The target was a DNA-binding transcriptional regulator of the ArsR family, from Micrococcales.

Target sequence: MIWSQSGKTREIDLQVRTLAHPGRSELRLDAVLSALSDPVRRQIVSQLADVPGEQACSAFQLPVSKSTSTHHFRVLREAGVIEQHYRGTAILNSLRAADLEAQFPGLLRAVLQAAIKEASATATAARPQAGQLNAEV

Starting nanobody, numbered sequentially along the chain: QVQLAETGGGLVQPGGARTLSCAASESFPGLIAMGWYRQAPGKPRELVAEIFGRQITYYGDSLKGRFTISRDNAANTVNLQMNNLAPEDTALYYCNAETLEGDELRDYWGQGTQVTVSS

Predicted complex (target, then binder):
């Protein structure tokens, strides 16, 4: 970005402001596992895994307050599970799948598969068999 | 019932490229992953590539970065771009889909498409 434009130094600072991320070689297993130990954070990561590209924080329907959501995204970013950057006033999120696979082959896949199975079992238990449960043929 | 259909096989010259596609006949409720396996005569079936969700990819060790898996926006099609093909890549290539249906993980397999690299 060229900064010779009409005195917008503070707005340009805001637009070039970056969020801290560990590099690929700095990813730590303890940090990644800790970041993925929370069901809300696994929900965030699962949604990112199922959509190519970036998603704004507002694209997530999470069962927590906005301030708690911000904390969860920060934990994922600082562990290196997601990448965040500013686009105007929004923060866009993407999954660092290639970095995680390079450092911990198979880890993300195994965790997310288990999380999906856990969420499905919880949904099934919350809806015991009723007359509306039909065969899937 | 869901069926997987592979396309894109055939004869290829060494050093050539080819894209395999796999389409599901309908949406998979509970789809977790799609991928490609291959089997050469007299050898066990081996993983070629897998995509979990839409972007978590996993590749078999023997591919040396020559292959790329992707899913298109329709979510029912997975593609395998194969570059710099060699005779050792000659095999029957199978599409696979893994689903979670209730508590059960299930695998669906295509019939396979032959890729033959001339020697």
């Amino acid at each position: 970005m060229i900064w010779s434009q009409s005195g917008k130094t503070r707005e340009i600072d805001l637009q070039v402001r970056t969020l801290a991320h560990p590099g690929r070689s700095e990813l730590r297993l303890d940090a990644v596992l800790s970041a993925l130990s929370d069901p809300v954070r696994r929900q965030i990561v699962s949604q990112l895994a199922d959509v190519p590209g970036e998603q704004a924080c507002s694209a997530f329907q999470l069962p927590v307050s906005k301030s708690t959501s911000t904390h969860h995204f920060r934990v994922l970013r600082e562990a290196g599970v997601i990448e965040q950057h500013y686009r105007g006033t929004a923060i866009l999120n993407s999954l660092r799948a290639a970095d995680l696979e390079a450092q911990f082959p198979g880890l993300l896949r195994a965790v997310l598969q288990a999380a999906i199975k856990e969420a499905s079992a919880t949904a099934t238990a919350a809806r015991p068999q009723a007359g509306q449960l039909n065969a899937e043929v | 019932q869901v069926q997987l259909a592979e396309t894109g096989g055939g004869l290829v010259q060494p050093g050539g490229a080819r894209t395999l596609s796999c389409a599901a006949s309908e949406s998979f409720p509970g789809l977790i992953a799609m991928g490609w396996y291959r089997q050469a005569p007299g050898k066990p079936r081996e993983l070629v590539a897998e995509i979990f969700g839409r972007q978590i990819t996993y590749y078999g060790d023997s591919l040396k970065g020559r292959f790329t898996i992707s899913r298109d926006n329709a979510a029912n099609t997975v593609n395998l771009q194969m570059n710099n093909l060699a005779p050792e890549d000659t095999a029957l290539y199978y599409c696979n889909a893994e689903t979670l249906e209730g508590d059960e993980l299930r695998d669906y397999w295509g019939q396979g498409t032959q890729v033959t690299v001339s020697s």

Every structure and every change in binding described here was predicted by computation, and none was measured.

Round 1 made the binder replacements Glu50Asp and Phe52Leu, and predicted affinity fell far below that of the parent sequence. In CDR2, Glu50 had formed a salt bridge with target Arg109, while Phe52 had rested against a target helix at Arg109, Leu112, Gln113 and Ile116. Smaller side chains may have fallen short of these partners, but the variant could not be placed reliably on the target.

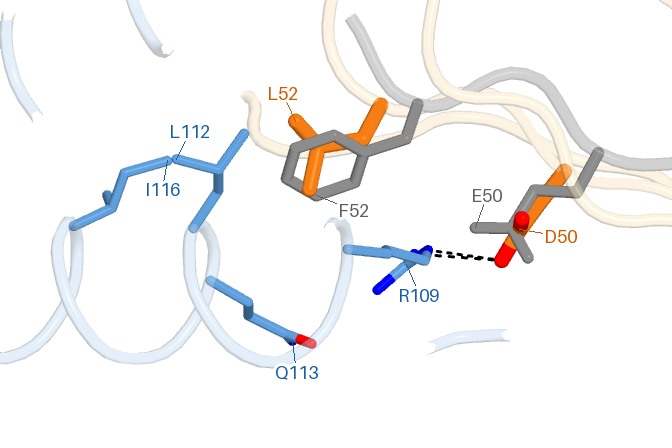
Binder Glu50Asp and Phe52Leu near target Arg109, Leu112, Gln113 and Ile116, with old side chains gray, new ones orange and target residues blue. These views use one predicted model apiece and draw its polar contacts as dashes; the discussion ignores those that don't recur across predictions.

Round 2 paired Glu50Leu with Tyr58Phe and gave a far poorer predicted binder. Leucine could not reproduce the salt bridge to target Arg109, whereas phenylalanine retained the ring that had touched target Glu101. The lost charge was the likelier cause, although no dependable structure emerged to confirm it.

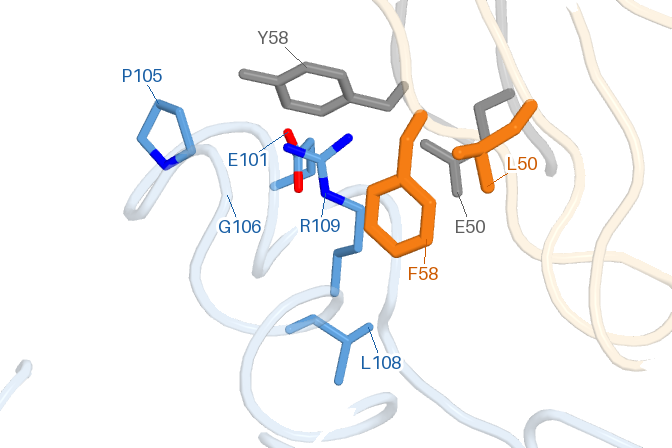
Binder Glu50Leu and Tyr58Phe near target Glu101, Leu108 and Arg109.

In round 3, Glu101Tyr in the binder's CDR3 left predicted affinity about the same. Neither side chain made lasting contact with the target, which probably explained why so large a chemical change mattered so little. The parent sequence was retained.

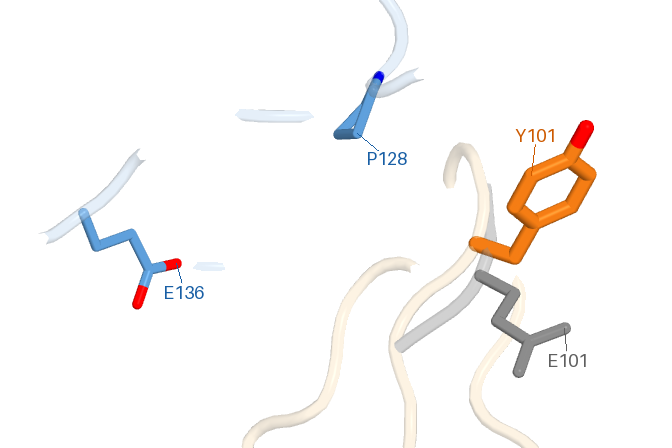
Binder Glu101Tyr with target Pro128 and Glu136.

Round 4 introduced Ile56Lys and Glu98Lys, and the variant greatly underperformed in silico. Ile56 had occupied a hydrophobic patch formed by target Ala49, Leu95 and Leu108. Glu98 had made a salt bridge to target Arg109 and a hydrogen bond to target Gln113. The new binding arrangement was uncertain, but either burying a charge in the patch or facing arginine with lysine could have been costly.

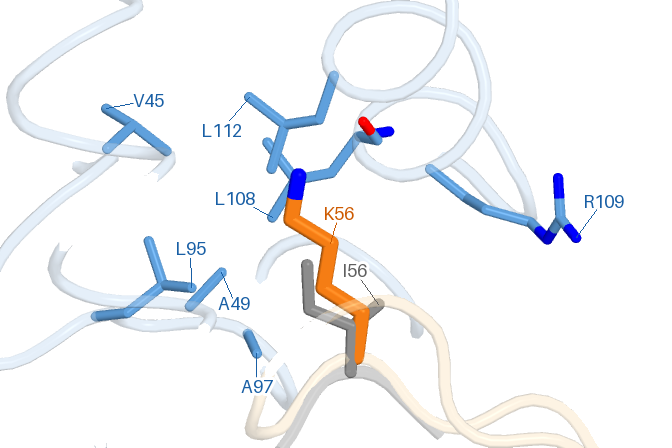
Binder Ile56Lys, overlaid on the parent's pose, near target Ala49, Leu95, Ala97 and Leu108.

With Gln55Pro and Ile56Val in round 5, the nanobody was far less likely to bind, by the model. Gln55 had touched target Ala49 and hydrogen bonded to the target backbone at Leu48 and Val51. Proline could donate no hydrogen bond and may have distorted the loop, while valine offered less bulk to the hydrophobic patch. No trustworthy pose was obtained, and this round could not separate the two effects.

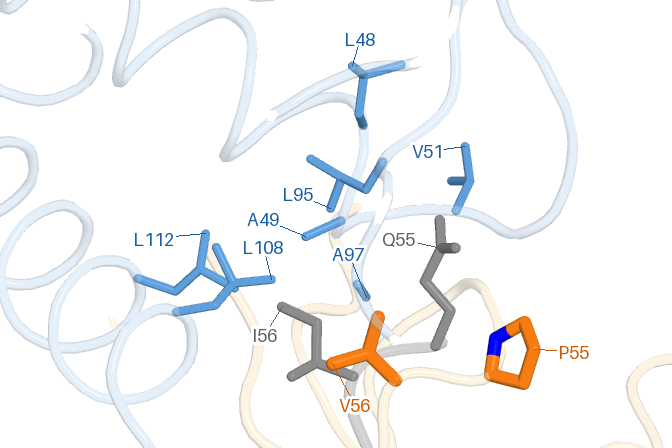
Binder Gln55Pro and Ile56Val near target Leu48, Ala49, Val51, Leu95 and Leu108.

Round 6 combined Ile56Pro with Asp103Pro, and predicted affinity was much lower. Ile56 had lain against the hydrophobic patch, whereas Asp103 had only grazed target Lys117 and Ala121. The model found no convincing complex. Lost packing was a plausible cause, as was a backbone constraint from either proline.

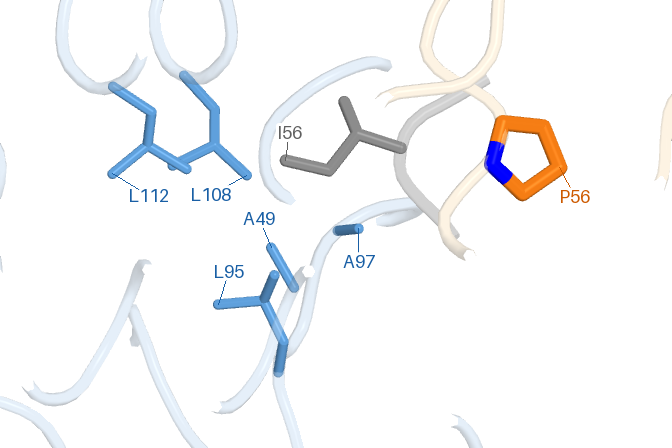
Binder Ile56Pro near target Ala49, Leu95, Ala97, Leu108 and Leu112.

Phe52Tyr and Asp103Pro, in round 7, made a much poorer predicted binder. The added hydroxyl may have fitted badly where Phe52 had met target Leu112 and Ile116. However, the variant's placement was unreliable, and Asp103Pro, shared with the previous round, could equally have been responsible.

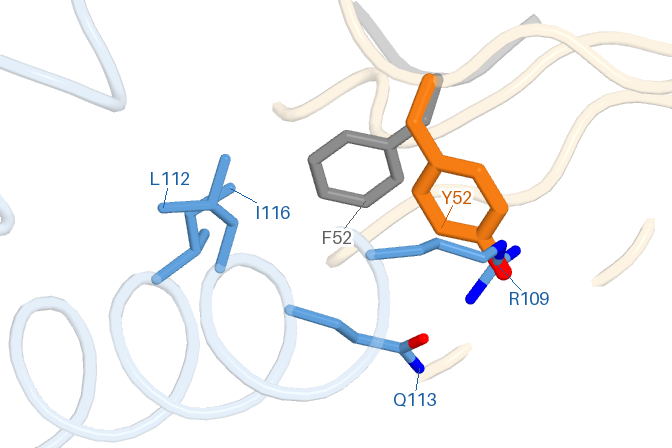
Binder Phe52Tyr, overlaid on the parent's pose, near target Arg109, Leu112, Gln113 and Ile116.

Round 8 made the single replacement Leu105Phe, which outperformed the parent sequence in silico. Leucine in this CDR3 position had only brushed target Gln113, but phenylalanine lay against both Gln113 and Lys117, a helical turn apart. The backbone of binder Asp103 also gained a hydrogen bond to target Lys117. The broad ring probably covered the aliphatic stems of these long polar side chains more fully. This variant became the parent sequence.

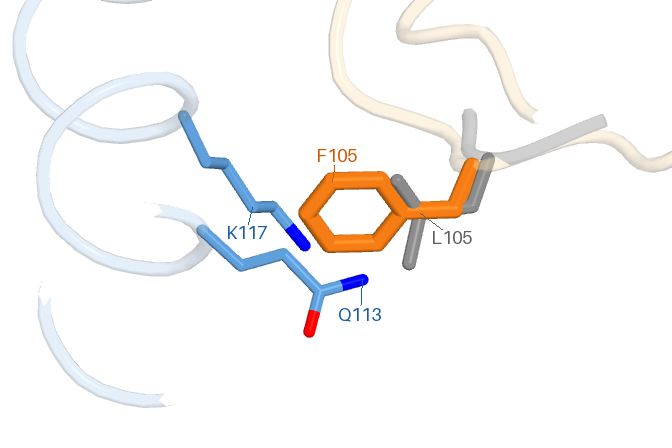
Binder Leu105Phe near target Gln113 and Lys117.

In round 9, Leu100Met with Phe105Trp lowered predicted affinity. Methionine kept leucine's contacts with target Ile116 and Lys117 and also reached Ser120, while tryptophan kept the same partners as phenylalanine. Elsewhere, binder Gln55 lost its packing against target Ala49, and binder Glu98 lost its hydrogen bond to target Gln113. The longer side chains may have shifted the nanobody, trading a local gain for losses farther away.

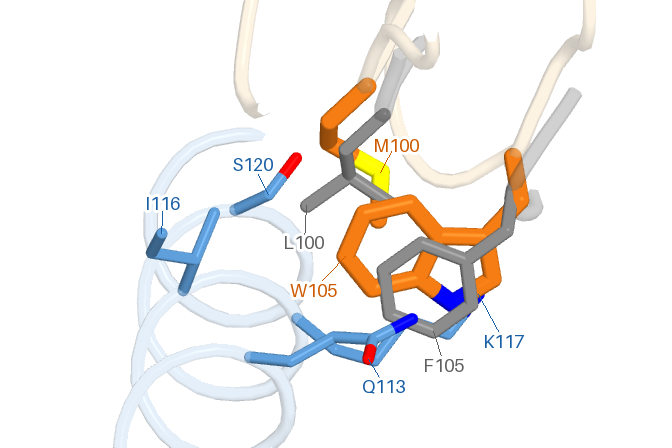
Binder Leu100Met and Phe105Trp near target Gln113, Ile116, Lys117 and Ser120.

Round 10 tested Glu50Phe alone, and the result was less likely to bind, by the model. The ring lay against target Arg109, but the salt bridge was gone. This isolated replacement suggested that charge pairing was worth more here than nonpolar contact with the same arginine.

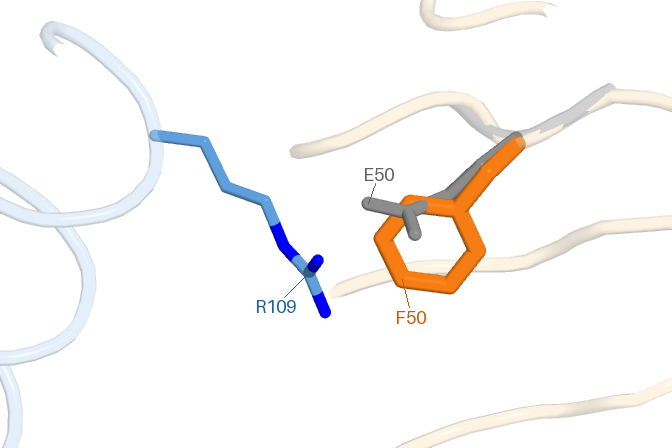
Binder Glu50Phe near target Arg109.

Round 11 brought Glu50Gln and Arg54Glu, and predicted affinity dropped sharply. Glutamine exchanged the salt bridge to target Arg109 for a hydrogen bond. Binder Glu54 kept arginine's backbone hydrogen bond with target Ala49 and its contacts with target Asp50 and Pro52, but now placed a negative charge beside that aspartate. Binder Gln55 also lost its packing against target Ala49. Weaker attraction and new repulsion may both have contributed.

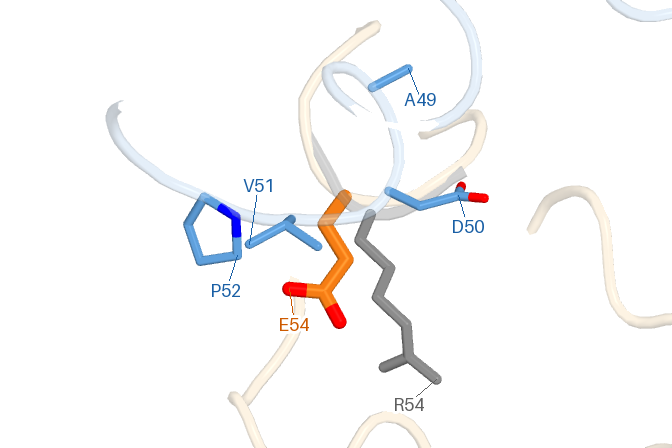
Binder Arg54Glu near target Ala49, Asp50, Val51 and Pro52.

The round 12 variant, Gln55Ser with Phe105Pro, underperformed in silico. Serine hydrogen bonded to the target backbone at Ala49 instead of Leu48 and Val51. Proline gave up the ring's contacts with target Gln113 and Lys117, and the bond from binder Asp103 to that lysine disappeared. Binder Ile56 also parted from target Leu108. Undoing the gains of round 8 was a likely reason for the decline.

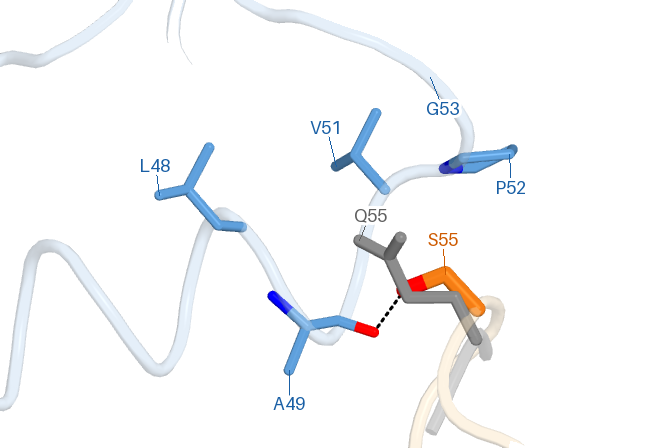
Binder Gln55Ser near target Leu48, Ala49, Val51 and Pro52.

Round 13 paired Gln55Ser with Tyr58Phe and gave a better predicted binder. Serine again bonded to the backbone of target Ala49, and it now touched target Pro52. Phe58 kept tyrosine's contact with target Glu101 and added target Arg109, although binder Ile56 again lost target Leu108. A compact residue beside the target loop, a ring without its hydroxyl, or both may have helped. Both replacements entered the parent sequence, and the result suggested that their partners had caused the losses in rounds 2 and 12.

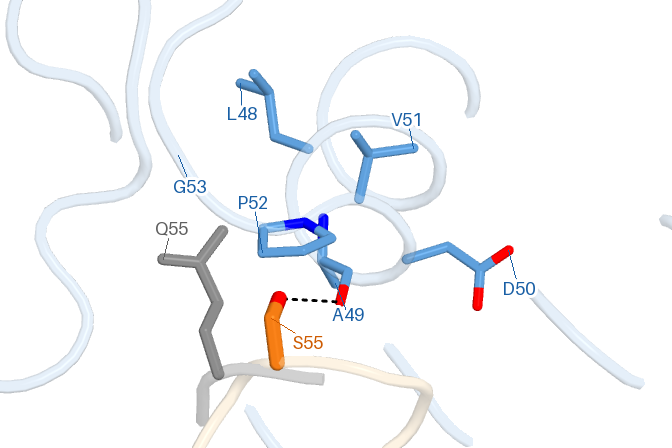
Binder Gln55Ser near target Leu48, Ala49, Asp50, Val51 and Pro52.

In round 14, Ser55Ala and Ile56Val raised predicted affinity. Alanine lacked serine's hydroxyl but made a backbone-to-backbone hydrogen bond with target Ala49 and nestled against target Ala49 and Val51. Valine kept only target Ala49, where isoleucine had also reached Leu95 and Ala97. The smaller pair may have let CDR2 sit more snugly, though neither replacement could be credited alone. Both were carried forward, and the tolerance of valine here pointed toward proline as the problem in round 5.

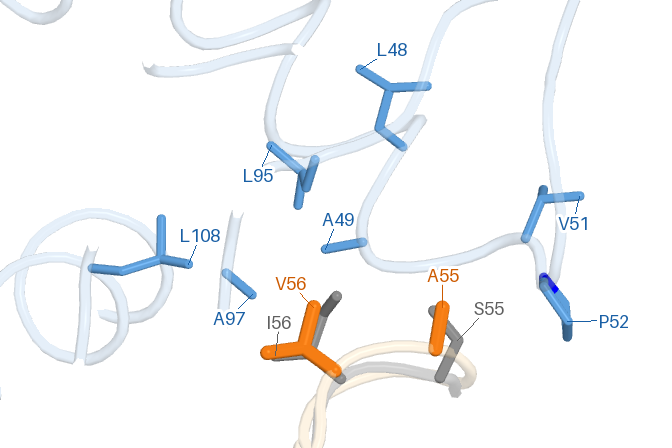
Binder Ser55Ala and Ile56Val near target Ala49, Val51, Pro52, Leu95 and Ala97.

Round 15 combined Ala33Ser with Glu50Asp, and the variant underperformed the parent sequence in silico. In CDR1, serine gained a hydrogen bond to target Arg109, which alanine had scarcely reached, and binder Asp50 preserved the salt bridge to the same arginine. These contacts did not explain the decline, though the shorter acid may have paired with poorer geometry.

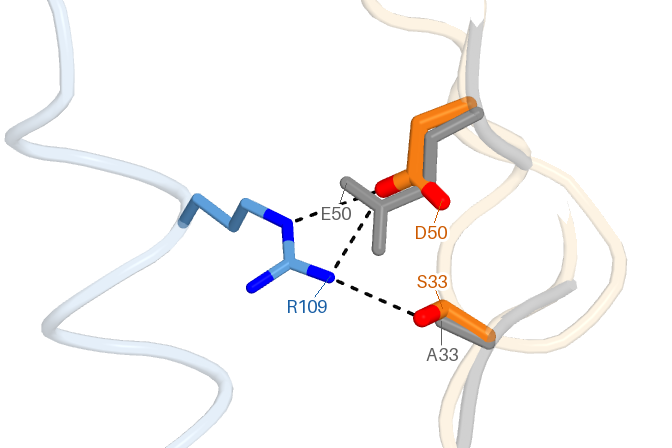
Binder Ala33Ser and Glu50Asp near target Arg109.

The best design overall came from round 14 and carried Gln55Ala, Ile56Val, Tyr58Phe and Leu105Phe. It was a far better predicted binder than the starting nanobody, with a confidently modelled interface.

Final sequence: QVQLAETGGGLVQPGGARTLSCAASESFPGLIAMGWYRQAPGKPRELVAEIFGRAVTFYGDSLKGRFTISRDNAANTVNLQMNNLAPEDTALYYCNAETLEGDEFRDYWGQGTQVTVSS

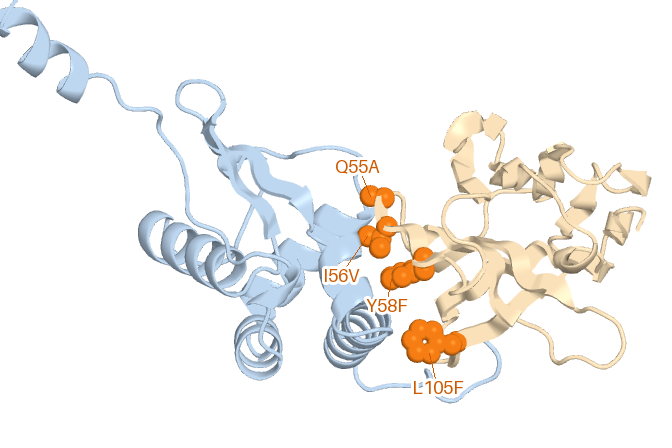
The final complex, with the target pale blue, the binder pale orange and the side chains that differ from the start shown as orange spheres.

Along the target helix from Arg109 to Lys117, the predictions favored a binder that combined acids with nonpolar surfaces. Binder Glu50 and Glu98 paired with target Arg109, and phenylalanines at binder positions 52 and 58 lay against that same arginine. Binder Ile32, Phe52 and Leu100 covered target Ile116, while binder Phe105, the only gain traced to a single replacement, spanned target Gln113 and Lys117. Around target Ala49, the predictions favored backbone hydrogen bonds from binder Arg54 and Ala55, with small nonpolar side chains at positions 55 and 56.

The predictions disfavored every variant that replaced binder Glu50, even with aspartate. Other binder changes to avoid, each seen only in combination, were leucine or tyrosine at 52, glutamate at 54, lysine at 56 and 98, methionine at 100 with tryptophan at 105, and proline at 55, 56, 103 or 105.